# Shaping a minibinder against a putative restriction endonuclease domain

The target is a putative restriction endonuclease domain-containing protein from Bacillales: MSQRDLAFVHLLTELNYFARENQSGTVLPRTLVSIEEKEVAVIPDIVFVKRARSGIIQINRICGVPDLVVEIVSNPSHRDKLLGKKKETYARCTVPEYWVADPFEKTVRKYMLVGGTYQETDNSRLFPDLQVQLLDSGKG

The starting binder has 92 residues: DDDDEDEDEDEKEYRKRKGFKVSEKFTSIMTFIMSFQQGFYNEYHYEEFEKIFKKLPKKLRKIIDKILNSKNSPFSRSSYRELIKIFSEASQ

Folding the sequences together gives this model.
Amino acid sequence: MSQRDLAFVHLLTELNYFARENQSGTVLPRTLVSIEEKEVAVIPDIVFVKRARSGIIQINRICGVPDLVVEIVSNPSHRDKLLGKKKETYARCTVPEYWVADPFEKTVRKYMLVGGTYQETDNSRLFPDLQVQLLDSGKG
Amino acid sequence: DDDDEDEDEDEKEYRKRKGFKVSEKFTSIMTFIMSFQQGFYNEYHYEEFEKIFKKLPKKLRKIIDKILNSKNSPFSRSSYRELIKIFSEASQ
């Protein structure tokens, strides 16, 4: 099991556990997100939708803007895309929080949308005080 | 322009692949389990899950069946850590 796969399961599990304990919303992995007014369709690694906004969740897709998108780095060129064009796309779609998890650098970069641009932050408003340790593949 | 099609391109890629790459077998399993246990059935998640599930060792299939049928404790951290350990060992 790769470092990317381990990071995916760890993040998905921790986010889902937090959301369940706080009844704050729904955490869904690899679900098509369709934002019609922006002509955007993506499959993020993990999304979160607040409980009050659960109406955007349909059978096979999310029809609207998730409250959080999490993307996981697979390799260095993918990291450049996630921190570049993909980040710009999510900002244009007004996704309130965007996280980039890098299992190779062992970091989770958290961005909060402020005034139309992402600002990096230590602490999520959606998942306050949550720390996710990215571990080495299978042996760590 | 070309950028107008980027996100529609992602949807087309989703359908063209007809499931996950072999190297992402574990993520396909976890994707279906986590969605389904929350009451969100996704037919693309199920299709890829089923292809992989059929080819898994019997021991692993029984564990996944137990997780899918558990209504009292569906998202235990210990259950997912055990599944990670077993699946990682089986892939070696």

The site combines a target helix running from Asp5 to Arg20, a strand and loop spanning Thr26 to Thr31, and a loop around Asn60. Binder helix 2 lies against the target helix and strand, helix 5 also meets the target helix, and the start of helix 3 reaches target Asn60.

All structures and effects on binding here are a prediction model's plausible guesses, not measurements. Each step modifies the template, meaning the best design so far, and is compared with it.

## Helix 2 and the edges of the interface

Step 1, S88E, is predicted to stabilize the complex. In binder helix 5, serine only grazes target Met1, whereas glutamate packs against it, probably because of its longer reach. Glu88 joins the template.

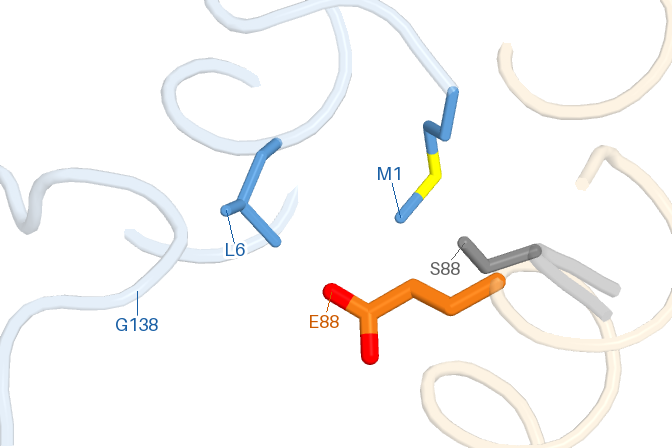
S88E, with the old side chain gray, the new one orange, and target Met1, Leu6 and Gly138 blue. Throughout, dashed lines are the polar contacts of just the one model drawn; the discussion ignores those that don't recur across predictions.

Step 2, M34V, brings a predicted loss and is dropped. In helix 2, Met34 spans target Leu12, Asn16 and Pro29. The shorter valine misses Pro29, and binder Phe75 and Arg77 also lose packing. A long, flexible side chain seems suited to bridging the target's helix and strand.

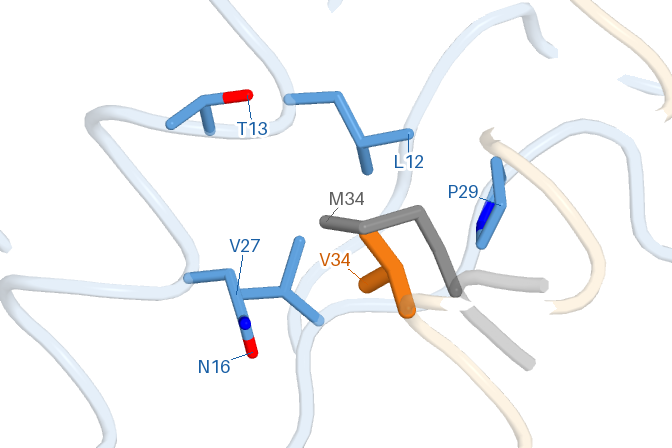
M34V beside target Leu12, Asn16 and Pro29.

Step 3, E7S+S35I+E88D, has a strongly negative predicted effect and is discarded. No reliable binding arrangement emerges. Isoleucine might crowd target Leu28 and Pro29, which Ser35 only brushes, and aspartate shortens the side chain facing target Met1, but the causes cannot be separated.

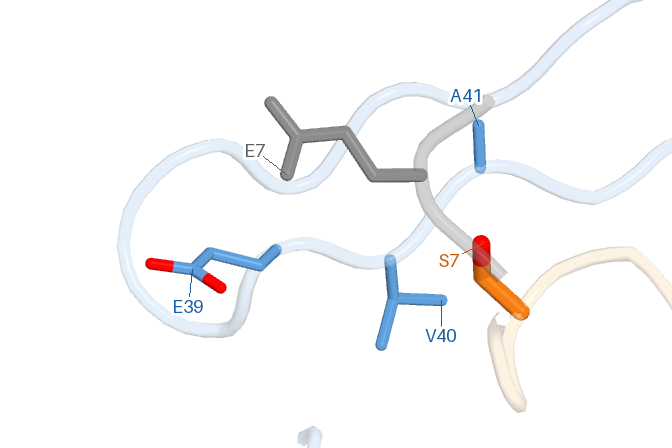
E7S near target Glu39, Val40 and Ala41, with the variant overlaid on the earlier pose.

Step 4, D2N+D6E+E7D, is expected to give a weaker binder, so the template stands. These positions in the binder's acidic tail make no lasting target contact before or after, leaving the result unexplained.

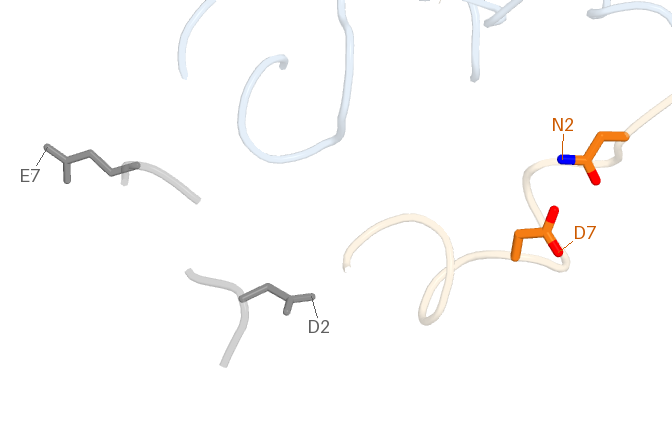
E7D and D2N, with the old binder overlaid on the new pose and no target residue close enough to draw.

Step 5, S35W+E43A+S91T, is predicted to destabilize the complex greatly and is rejected. The variant cannot be placed with confidence. Alanine removes the side chain with which Glu43 hydrogen-bonds to target Asn60, tryptophan adds bulk near target Pro29, and threonine may disturb Ser91's bond to the target Met1 backbone. Any of these could contribute.

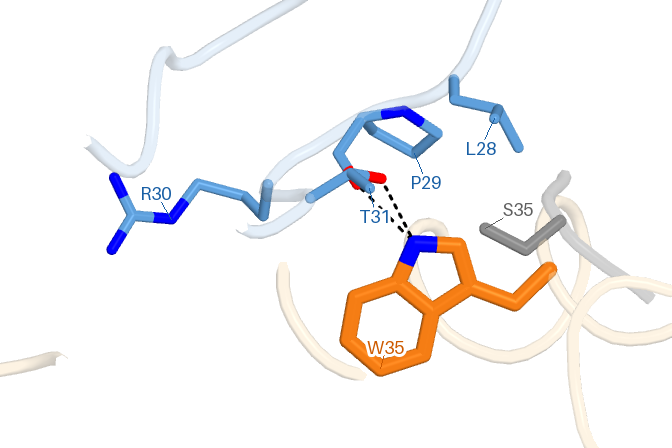
S35W beside target Leu28, Pro29, Arg30 and Thr31.

Step 6, E7D+N42H+R77H, gives a large predicted loss and is not kept. Its bound position is uncertain. Shorter and mostly neutral, histidine is unlikely to reproduce Arg77's salt bridge to target Glu14, though the loop substitution near target Asn60 or the tail substitution may also matter.

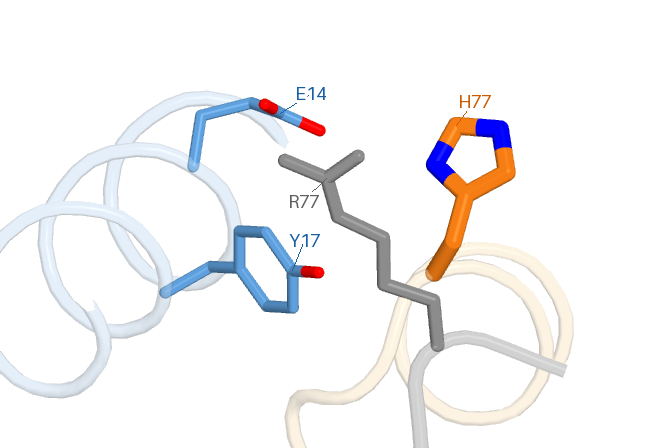
R77H near target Glu14 and Tyr17, with the variant overlaid on the earlier pose.

## Helices 2 and 5 and their neighboring loops

With step 7, T27V+T31I+R77P, the design is predicted to bind more tightly and becomes the template. In helix 2, Val27 trades a hydrogen bond to target Asp5 for packing and stays against target Phe8. Ile31 keeps target Pro29 and adds Phe8 and Arg30, suggesting that this patch suits nonpolar side chains.

In helix 5, Pro77 packs against target Glu14 and Tyr17, so the earlier salt bridge is dispensable in this setting. The binder also shifts, forming hydrogen bonds from Ser23 to target Asp5 and between the backbones of Tyr41 and target Asn60, while its Tyr14 loses packing. No single substitution can take the credit.

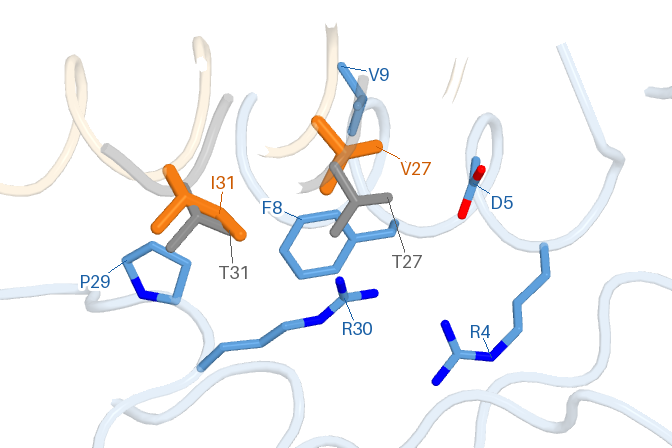
T27V and T31I beside target Asp5, Phe8, Pro29 and Arg30.

For step 8, F26Y+Q38K+E43R, the predicted effect is strongly negative, and the template stays. With no dependable model of the complex, explanations are tentative. Tyrosine brings a hydroxyl toward nonpolar target Met1 and Val9, while the positive side chains replace hydrogen-bond partners of target Val27 and Asn60.

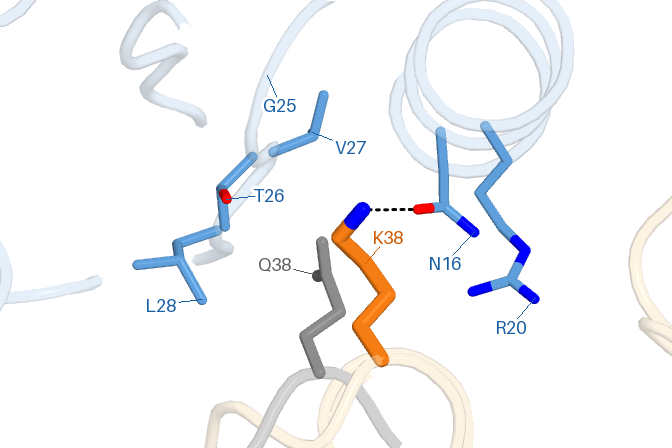
Q38K among target Asn16, Arg20, Thr26 and Val27.

Step 9, F40S+F75N+E88Y, is expected to yield a much weaker binder and is set aside. It finds no convincing placement. Binder loop residue Phe40 had covered target Leu28, Thr31, Ile57 and Asn60, which a small, polar serine could hardly do. The other two positions had only glancing contacts but cannot be excluded.

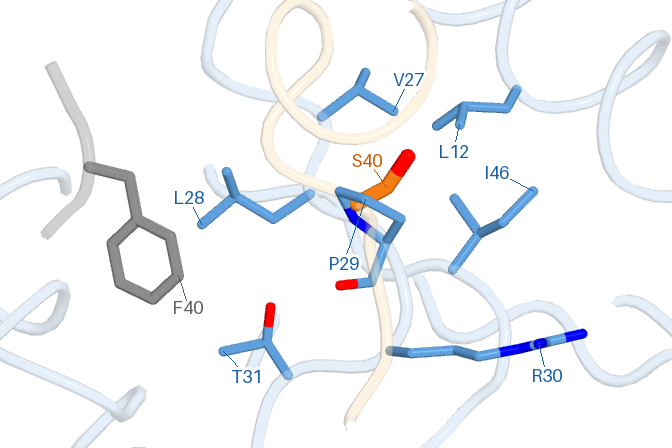
F40S near target Leu28, Pro29 and Thr31, with the variant overlaid on the earlier pose.

Step 10, I31M+Q37D+F75W, produces a large predicted loss and is dropped. Met31 keeps isoleucine's partners, while Asp37 and Trp75 only skim the target. Elsewhere, binder Tyr80 loses target His10 and binder Pro74 loses target Arg20. These indirect losses may outweigh gains that include a salt bridge from Arg81 to target Glu14.

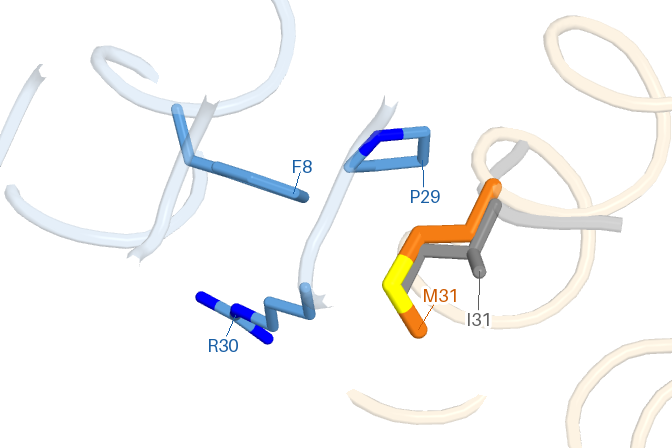
I31M beside target Phe8, Pro29 and Arg30.

Step 11, P77R+Y80A+R81K, is predicted to destabilize the complex severely and is rejected. All three lie in helix 5, and the resulting binding geometry is unresolved. Because earlier templates accommodated Arg77, suspicion falls on losing Tyr80, which packs against target Val9, His10 and Thr13 and hydrogen-bonds to His10.

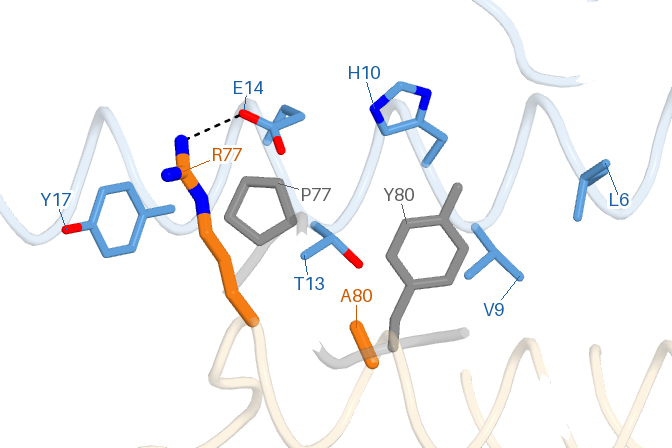
Y80A and P77R along target Val9, His10, Thr13, Glu14 and Tyr17.

## Around target Asn60 and Arg20

After step 12, N42V+E43R+E88D, the design is predicted to bind more weakly and is not retained. Val42 still touches target Asn60, but Arg43 loses glutamate's hydrogen bonds and packing there, and Asp88 leaves target Met1. The binder shifts, moving Tyr41's backbone bond from target Asn60 to Ile59. A looser hold on this loop plausibly contributes.

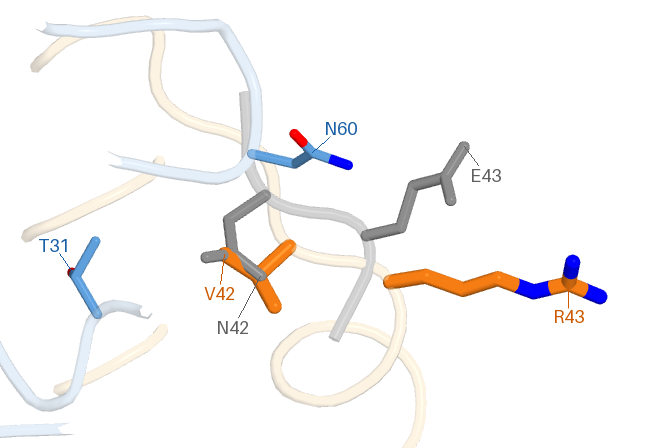
N42V and E43R beside target Thr31 and Asn60.

Step 13, S73D, is predicted to be about neutral, so Ser73 stays. In this binder loop, aspartate turns a marginal contact with target Arg20 into packing and a salt bridge, while binder Gln38 loses target Thr26. The changes may cancel, or the ion pair may barely repay the cost of displacing water.

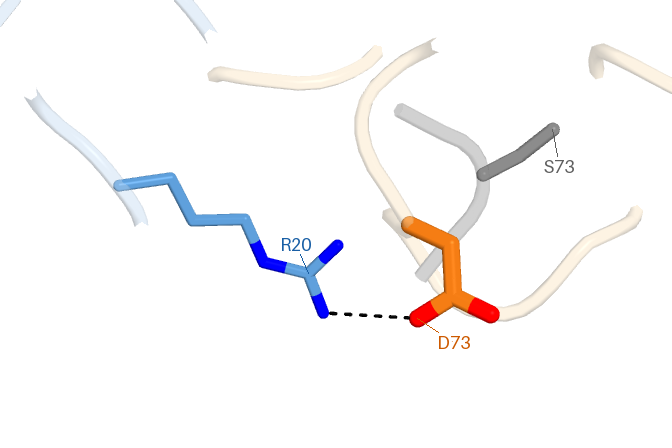
S73D beside target Arg20.

Step 14, Q38N+F53W+F75I, delivers a large predicted gain, and all three substitutions enter the template. In helix 2, Asn38 preserves the contacts with target Thr26 and the Val27 backbone while adding hydrogen bonds to target Asn16 and Arg20. The shorter amide appears to tie the target's strand and helix together.

Trp53 makes no stable target contact, Ile75 remains peripheral, and binder Tyr41 gains packing against target Ile59. Asn38 offers the clearest explanation, although it is not tested alone.

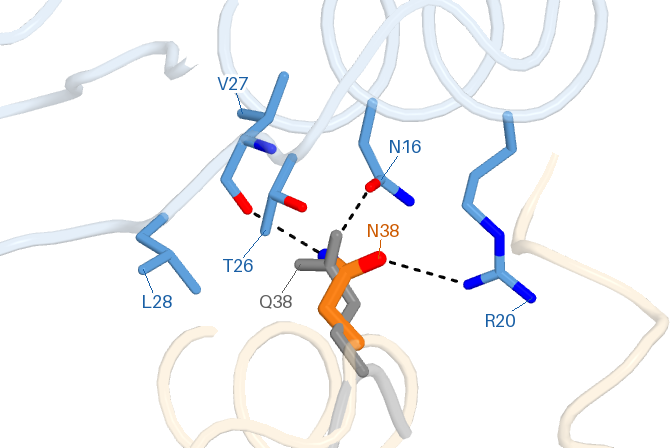
Q38N among target Asn16, Arg20, Thr26 and Val27.

## The patch around target Val9

Step 15, D4S+E7D+M30V, is expected to make a far weaker binder and is discarded. The tail positions still lack steady contacts. Val30 in helix 2 keeps methionine's contact with target Val9, but binder Tyr80 loses its hold on target Val9 and His10, hinting at disturbed packing nearby.

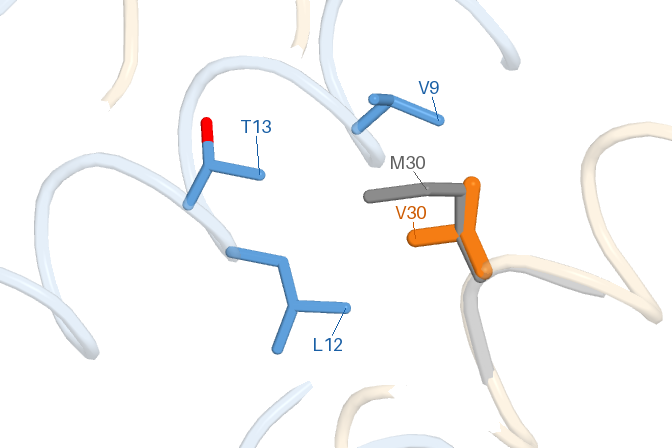
M30V beside target Val9, Leu12 and Thr13.

Step 16, F26L, causes a large predicted loss, and Phe26 is kept. Its ring reaches from helix 2 to target Met1 and Val9, whereas leucine reaches only Met1. Binder Tyr41 and His45 also lose packing. Hydrophobicity alone seems insufficient without the ring's breadth.

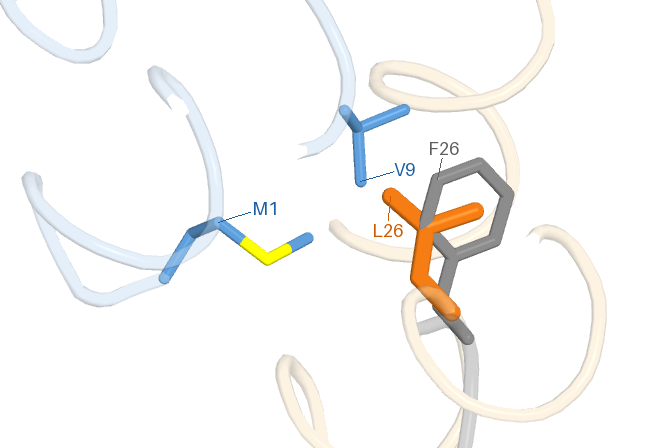
F26L beside target Met1 and Val9.

In step 17, M30V alone, the predicted effect is strongly negative, and Met30 remains. The tail substitutions of step 15 are therefore unnecessary for a large loss. Both side chains touch target Val9, so the contacts do not explain it. Valine's shorter, branched shape or lower helix propensity might.

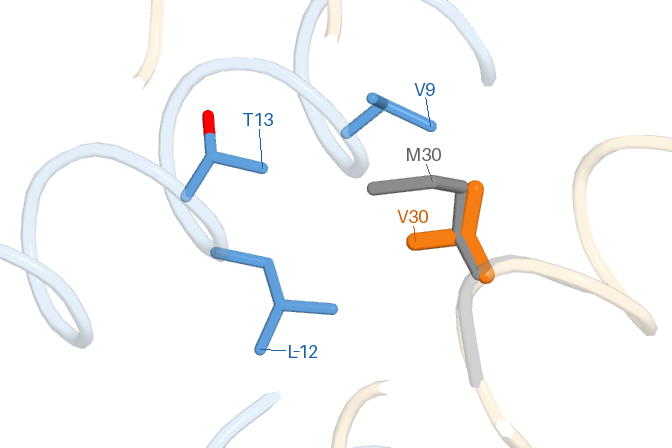
M30V near target Val9, Leu12 and Thr13.

Step 18, S76P+Y80W+E88D, is predicted to destabilize the complex and is dropped. Pro76 keeps serine's contact with target Tyr17, and position 88 stays unengaged. Trp80 retains target Thr13 but loses Val9 and His10, including the hydrogen bond. A larger ring apparently does not replace tyrosine's shape and hydroxyl, though its effect is not isolated.

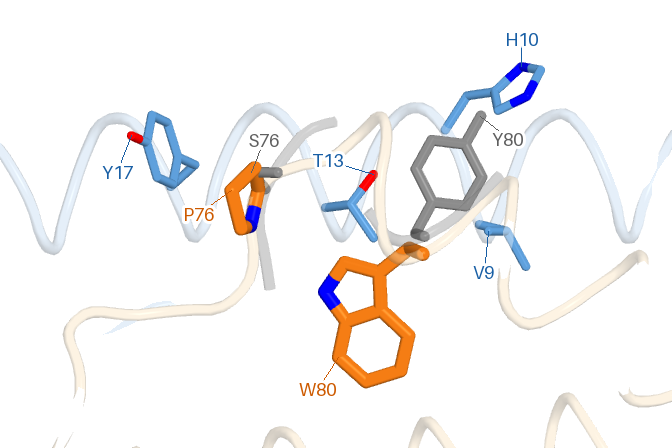
Y80W and S76P along target Val9, His10, Thr13 and Tyr17.

## The loop leading into helix 3

The design from step 19, F40V+Y41V+H45K, is predicted to bind more weakly, leaving the template unchanged. Val40 keeps target Leu28 and Ile57 but misses Thr31 and Asn60. Val41 loses the backbone bond to target Asn60, and binder Glu43 also disengages. Lys45 exchanges a hydrogen bond to target Arg30 for one to Thr31. The aromatic residues may help position this whole binder segment.

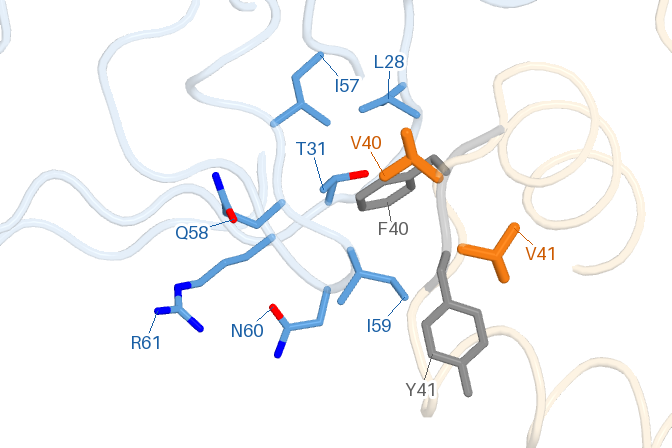
F40V and Y41V beside target Leu28, Thr31, Ile57, Ile59 and Asn60.

## What the target wants from a binder

The best design is the template from step 14, carrying T27V+T31I+Q38N+F53W+F75I+R77P+S88E. It is predicted to bind much more tightly than the starting binder, with a confidently modelled interface.

Its sequence is: DDDDEDEDEDEKEYRKRKGFKVSEKFVSIMIFIMSFQNGFYNEYHYEEFEKIWKKLPKKLRKIIDKILNSKNSPISPSSYRELIKIFEEASQ

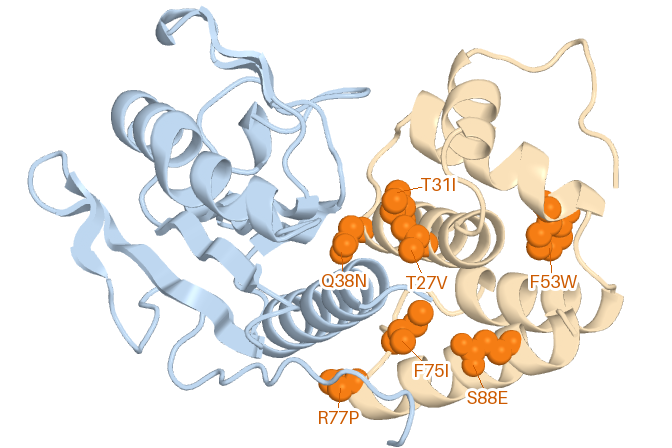
The final complex, with the target pale blue, the binder pale orange and side chains that differ from the start as orange spheres.

The predictions favor a nonpolar face on binder helix 2. Single substitutions support the broad ring of Phe26 and the long side chains of Met30 and Met34, which together cover target Met1, Val9, Leu12 and Pro29. Combined substitutions support Val27 and Ile31 against target Phe8, and Pro77 against target Tyr17.

Around this face, they favor well-placed hydrogen bonds: a short amide at binder position 38 for target Asn16, Arg20 and Val27, glutamate at 43 for target Asn60, and tyrosine at 80 for target His10. Aromatic residues at 40 and 41 appear to suit the target's Ile57 to Asn60 loop. These preferences all rest on grouped substitutions.

The predictions argue against leucine at binder position 26, valine at 30 or 34, and combinations that shrink Phe40 or replace Glu43 or Tyr80. An added peripheral salt bridge does not by itself ensure a predicted gain.